# Side-chain swaps in a minibinder for a BolA family regulator

The target, a BolA family transcriptional regulator from Myxococcia: MYGFIEQKLNQAFPDSQIDIRDTTGGGDHFAVEIESSAFEGKSRIEQHRMVYDALGERVGHEIHALALRTKCPS

The starting binder, 89 residues long: SNAQEARNALADPVINVIMKRFLELKKKPTPLSKKFKRELRAIRRLARRSPQLKRNIRELAEFLKEKAPRPSKPVKELIRIAEEIANEQ

Co-folded model of the target and the binder:
């Protein structure tokens, strides 16, 4: 799942800075920090929605838990 | 903006707690646990002091309804509680 998350987020947010951690070592619980200019002017929920949409239906299946942190560039 | 980002930074943990449980309930519907209800009470206390957090929780409740248009009983309860928190005076 690490490689899937990395690939999908880079595709959806090509100019982003992305940090992905496998929090349990089991390949199914991830913490993701993503910084992207695409988030500017978006509500926090819209920013999270954009990430969930990029990852698709595997969130809730192969990706059991996703702790998400979204940021705009300074 | 960076100012908007700073004001909204406390929302991420709240969204994550609710989304994690929502996804678990979609996969396996079970009654909301006492432990999780304690987490919701803590979120309610934070939201009472933050109109920004209430707005985020309101939007989150709408997102959950979109993702579960025919929710199981525990998902329906989760959404209802999120709406109550968002609409509390």
């Amino acid at each position: 799942m690490y490689g899937f998350i990395e690939q999908k987020l880079n595709q959806a947010f090509p100019d982003s800075q992305i940090d992905i951690r496998d929090t349990t070592g089991g390949g199914d619980h991830f913490a993701v920090e993503i910084e992207s200019s695409a988030f500017e002017g978006k509500s926090r929920i819209e920013q999270h929605r954009m990430v969930y949409d990029a990852l698709g239906e595997r969130v809730g299946h192969e990706i059991h838990a996703l702790a998400l942190r979204t940021k705009c560039p300074s | 903006s960076n100012a908007q980002e700073a004001r909204n930074a406390l929302a991420d943990p709240v969204i994550n707690v609710i989304m994690k449980r929502f996804l678990e309930l979609k996969k396996k519907p079970t009654p909301l646990s006492k432990k999780f209800k304690r987490e919701l009470r803590a979120i309610r206390r934070l939201a009472r002091r933050s109109p920004q957090l209430k707005r985020n929780i309101r939007e989150l409740a709408e997102f959950l309804k979109e993702k579960a248009p025919r929710p199981s009983k525990p998902v329906k309860e989760l959404i209802r509680i999120a709406e109550e928190i968002a609409n509390e005076q």

The site comprised a target helix bearing R44, I45, H48, R49, Y52 and D53, the strand from A65 to T70, and nearby loops. Binder helix 1 ran across helix and strand, while binder helix 3 met target S43, I45, R49 and D53.

All structures and binding outcomes here were computed by a model, and none was measured in an experiment. Each design was compared with the parent sequence, meaning the best one up to that point.

## 1. L23->Q

The predicted effect of L23->Q in helix 1 was negative. Leucine had rested against target V59 and G60, whereas glutamine only grazed them and Y52. A polar amide probably suited this nonpolar patch less well.

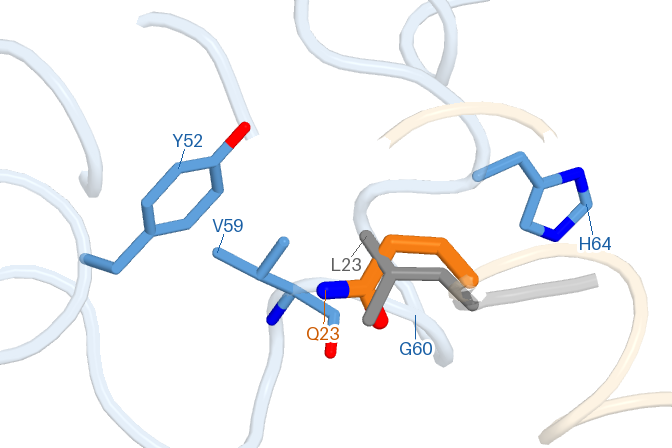
L23->Q near target Y52, V59 and G60, with the old side chain gray, the new one orange and the target's residues blue. Dashes in these pictures mark polar contacts in a single prediction; only those that persist from model to model count as bonds in the text.

## 2. E5->W, N56->Q and F63->Y

With E5->W, N56->Q and F63->Y together, the design was predicted to bind worse. In helix 1, E5 had formed a salt bridge with target R44, and tryptophan found no lasting partner. In helix 3, Q56 gained packing on target I45, while Y63 lay against R49 as phenylalanine had. The lost bridge was a plausible cause, but no swap was isolated.

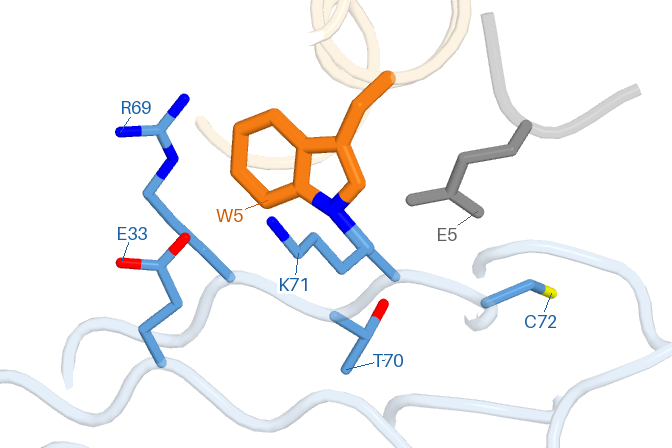
E5->W with target E33, R69 and T70, the old binder laid onto the new pose.

## 3. L60->V

L60->V in helix 3 had a negative predicted effect. Both side chains touched target I45, so the contacts did not explain it. Valine, shorter and branched next to the backbone, may have fitted less well.

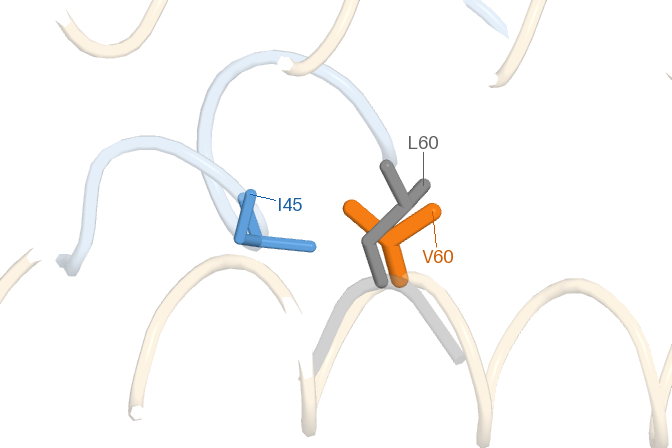
L60->V beside target I45.

## 4. D12->E, K20->R and N56->Y

The combination of D12->E, K20->R and N56->Y was predicted to bind far worse. D12 in helix 1 had formed a salt bridge with target R44 and a hydrogen bond with H48. Glutamate kept both, adding a bridge to R69 and hydrogen bonds to T70. R20 lost lysine's contact with target A65, and the bulky Y56 leaned on R44. Extra polar contacts thus did not guarantee a gain, and the loss could not be assigned to one swap.

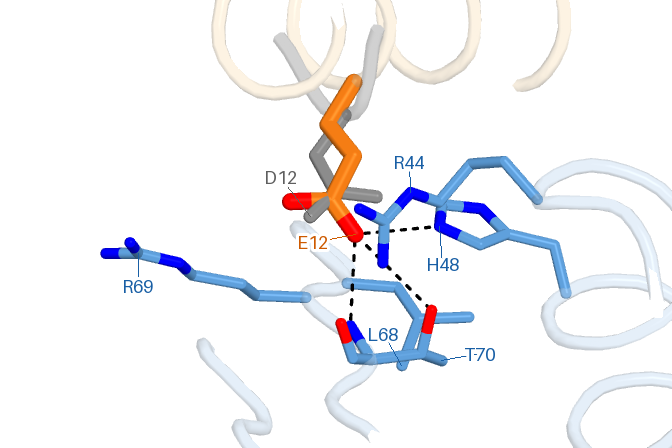
D12->E among target R44, H48, R69 and T70.

## 5. E66->D

E66->D in helix 3 left predicted binding about the same. The shorter acid still formed the salt bridge with target R49, suggesting that either length served. The parent sequence was kept.

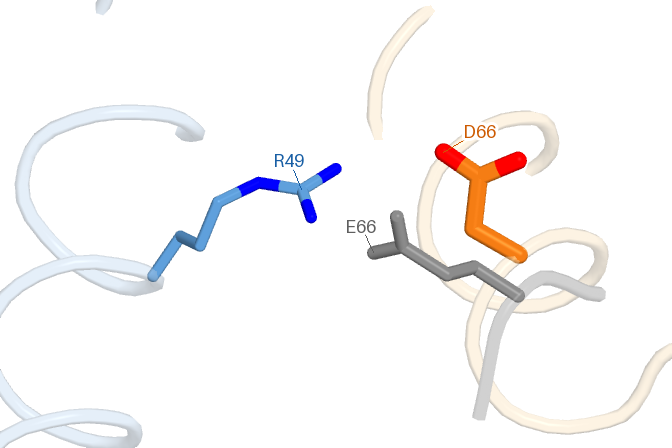
E66->D beside target R49.

## 6. N2->Q, D12->S and I15->R

Swapping N2->Q, D12->S and I15->R in helix 1 had a strongly negative predicted effect. The binder could no longer be placed reliably. N2 had touched target S74, and I15 had nestled against R44, I45 and H48. Removing the acid at 12 while adding a positive charge near R44 probably clashed with this basic patch, although the separate effects were unknown.

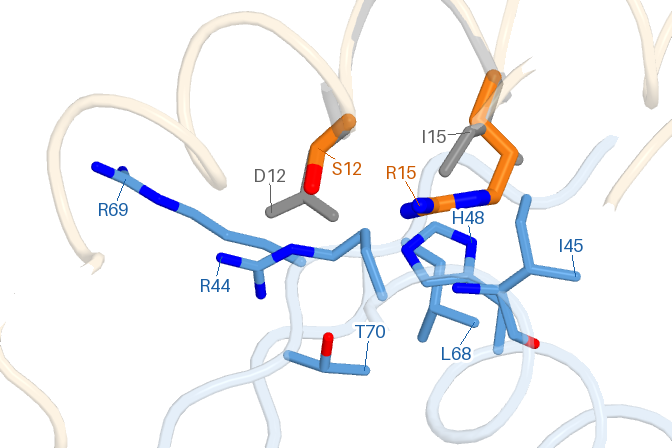
D12->S and I15->R near target R44, I45, H48 and R69, the variant laid onto the earlier design's pose.

## 7. Q4->N

The predicted effect of Q4->N was neutral. Neither amide, near the start of helix 1, made lasting contact with the target, and the swap was not carried forward.

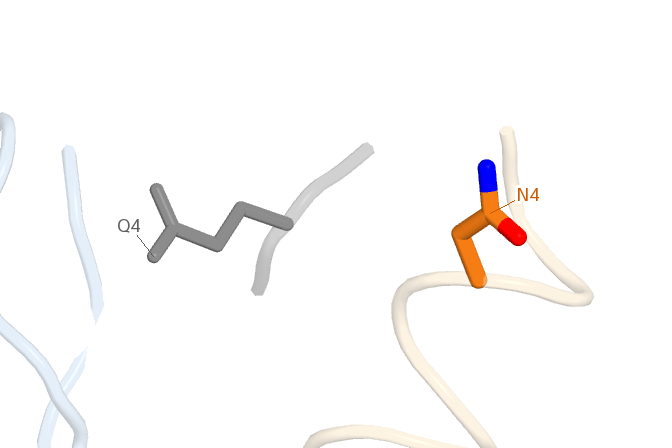
Q4->N, with the old binder laid onto the new pose and no target residue close enough to draw.

## 8. D12->K

With D12->K alone, the design was predicted to bind far worse, and no dependable binding arrangement emerged. Aspartate had sat among target R44, H48 and R69. Lysine reversed its charge, presumably turning attraction to the arginines into repulsion.

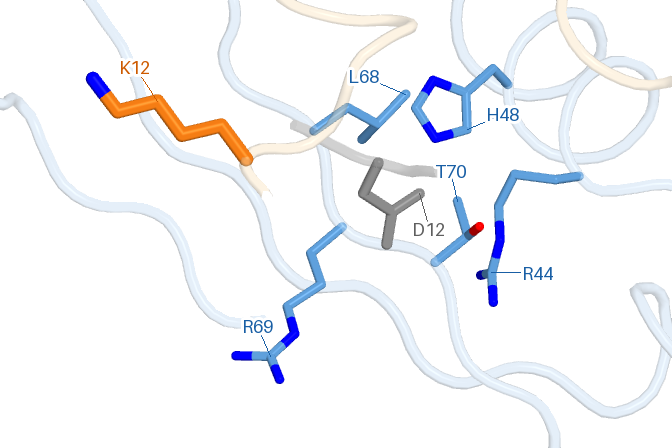
D12->K near target R44, H48 and R69, the variant laid onto the earlier design's pose.

## 9. D12->R

D12->R had a large negative predicted effect, again leaving the binder's placement uncertain. Arginine offers more hydrogen bonds than lysine, but it too is positive and could not replace aspartate as a salt-bridge partner for target R44.

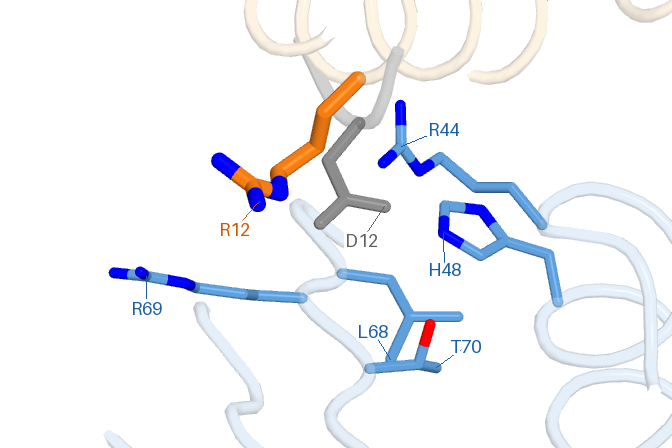
D12->R near target R44, H48 and R69.

## 10. K27->Y

For K27->Y, late in helix 1, the predicted effect was negative. Lysine had only skimmed target G60, H61 and H64, while tyrosine settled against H61. That added contact did not account for the loss.

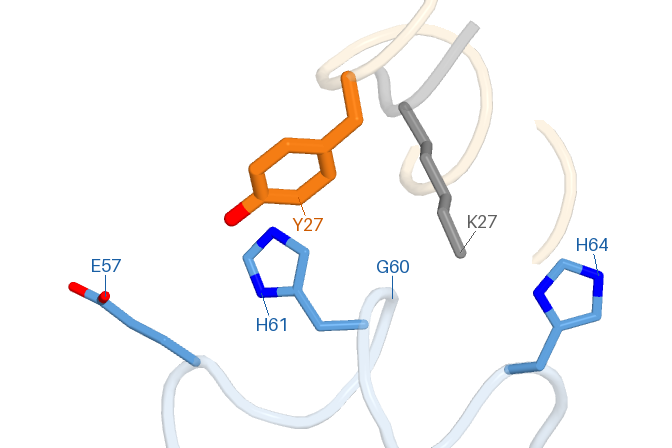
K27->Y near target G60, H61 and H64.

## 11. S1->G, D12->S and I15->N

Together, S1->G, D12->S and I15->N were predicted to bind far worse, with no trustworthy placement on the target. S1, at the binder's tip, had made no stable contact. The likelier causes were the loss of the acid facing target R44 and of the hydrophobic side chain against I45 and H48.

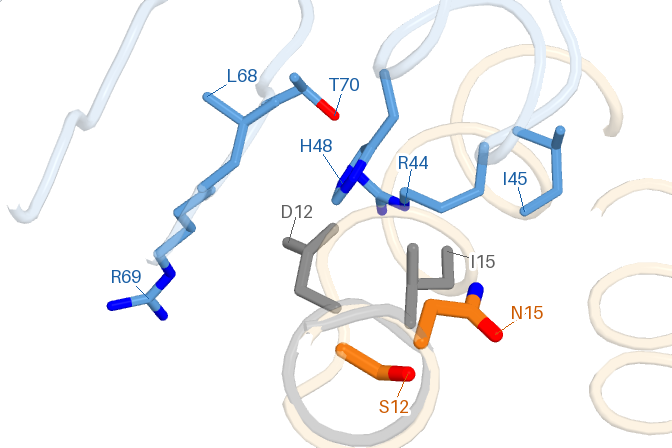
D12->S and I15->N near target R44, I45 and H48, the variant laid onto the earlier design's pose.

## 12. N56->D

The design with N56->D in helix 3 was predicted to bind better and became the parent sequence. Both residues only brushed target R44 and I45. No new salt bridge appeared, but a negative charge near R44 may have helped at a distance. Binder E59 came close to the like-charged target E46, as it had in designs 1 and 2, so that proximity did not distinguish gains from losses.

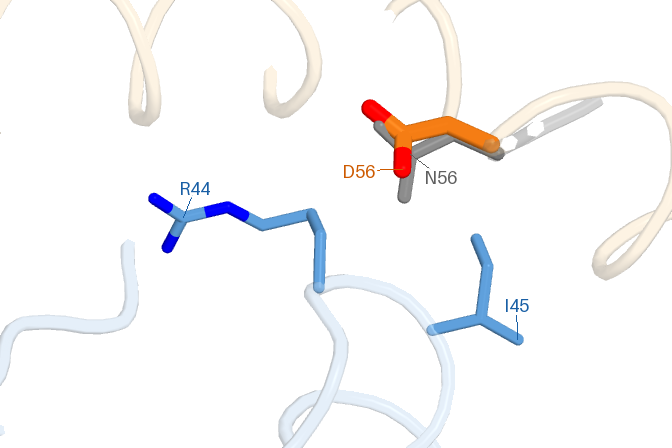
N56->D near target R44 and I45.

## 13. I15->N

On its own, I15->N had a strongly negative predicted effect. Isoleucine had packed against target R44, I45 and H48, and asparagine retained only I45. Binder D12 gained packing on H48, yet this evidently did not make up for the missing hydrophobic bulk.

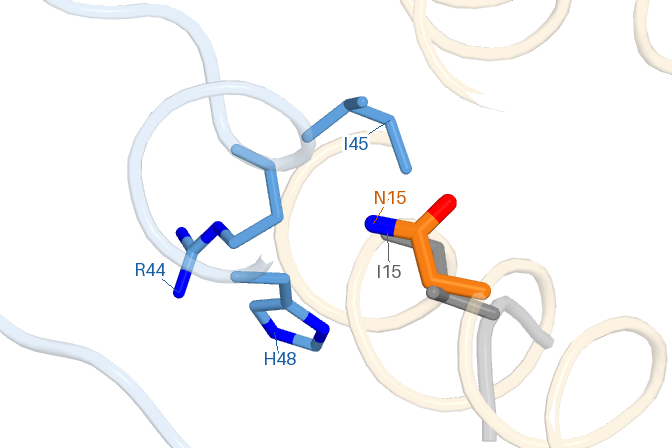
I15->N beside target R44, I45 and H48.

## 14. E39->Q, F63->M and E77->K

The predicted effect of E39->Q, F63->M and E77->K was positive, and all three passed into the parent sequence. Positions 39 and 77, in helices 2 and 4, had no persistent target contact before or after. M63 lay against target I45 and R49, as F63 had in the parent sequence, and binder D56 now packed on I45. Flexible methionine may have fitted better, but the two charge changes could also have contributed.

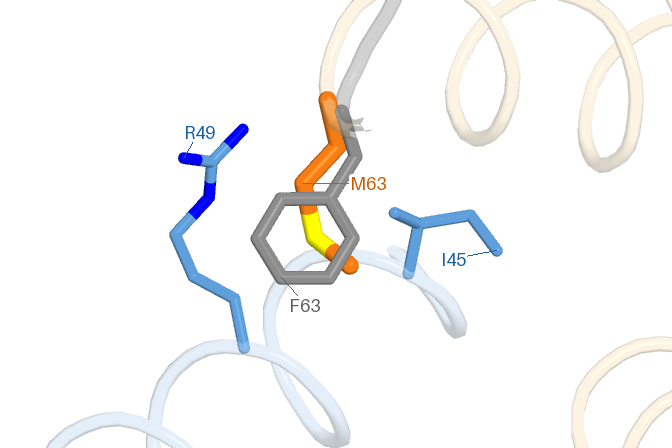
F63->M against target I45 and R49.

## 15. K20->R

K20->R in helix 1 made no appreciable difference to predicted binding and was not kept. Arginine packed on target A65, which lysine only grazed in this parent sequence. This hinted that the other swaps had driven the loss in design 4, though the background differed.

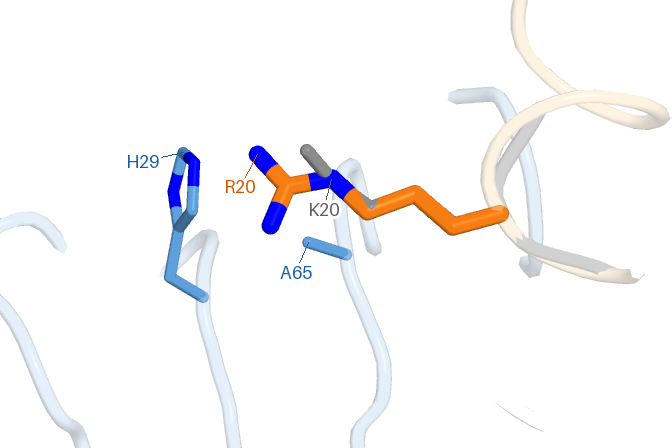
K20->R near target H29 and A65.

## 16. L60->I

With L60->I, the binder was predicted to bind far worse. Position 60 still met target I45, and binder N8 gained packing on R44, so the contacts left the drop unexplained. Isoleucine matches leucine in size but, like valine, branches next to the backbone, which may have disturbed helix 3 or its fit.

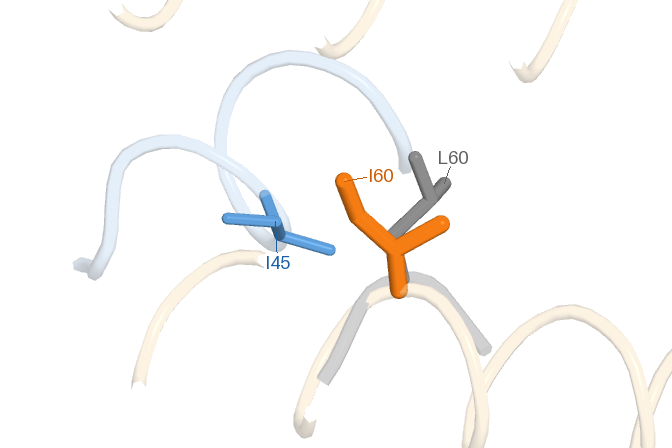
L60->I beside target I45.

## 17. P13->S

P13->S in helix 1 had a positive predicted effect and was retained. Neither residue held a contact with the target, but neighbouring D12 gained a salt bridge to target R69, and binder N8 packed on R44. D56 shifted from I45 to R44, while binder K67 lost its bridge to target D53. Proline lacks the backbone NH used in helical hydrogen bonding, so replacing it may have let helix 1 settle differently.

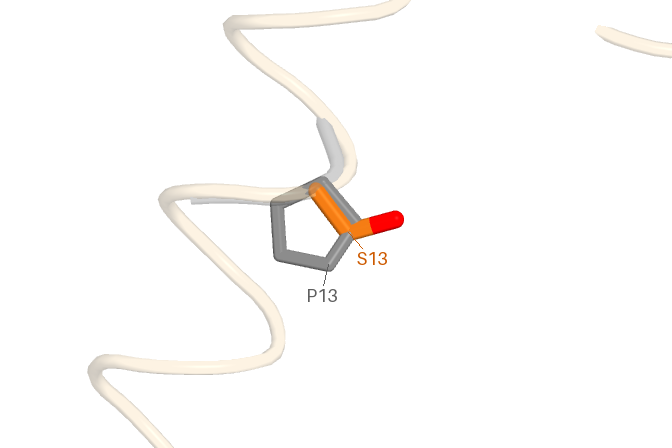
P13->S, with no target residue close enough to draw.

## What the predictions favored

Design 17 was the best overall, carrying P13->S, E39->Q, N56->D, F63->M and E77->K. Its interface was modelled with confidence, and it was predicted to bind far better than the starting binder.

The final sequence: SNAQEARNALADSVINVIMKRFLELKKKPTPLSKKFKRQLRAIRRLARRSPQLKRDIRELAEMLKEKAPRPSKPVKKLIRIAEEIANEQ

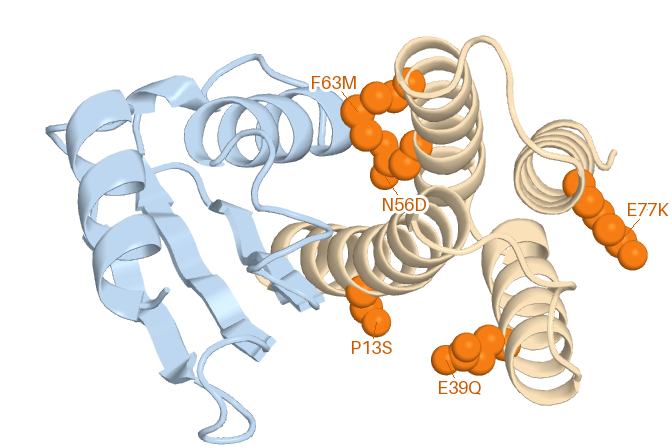
The whole final complex, with the target pale blue, the binder pale orange and side chains that differ from the start as orange spheres.

The predictions favored acids facing the target's arginines: binder D12 among R44, H48 and R69, D56 near R44, and either acid at 66 for R49. They also favored hydrophobic side chains, with I15 against target R44, I45 and H48, L60 against I45, and L23 by G60. Methionine suited position 63, though it was never tested alone, and serine was preferred to proline at 13. Binder N16 bonded to the backbone of target L68, M19 rested on Y52 and E59 bonded to S43, but none of these was varied.

The swaps to avoid, by the same predictions, were a positive charge at 12, asparagine at 15, glutamine at 23, tyrosine at 27, and valine or isoleucine at 60.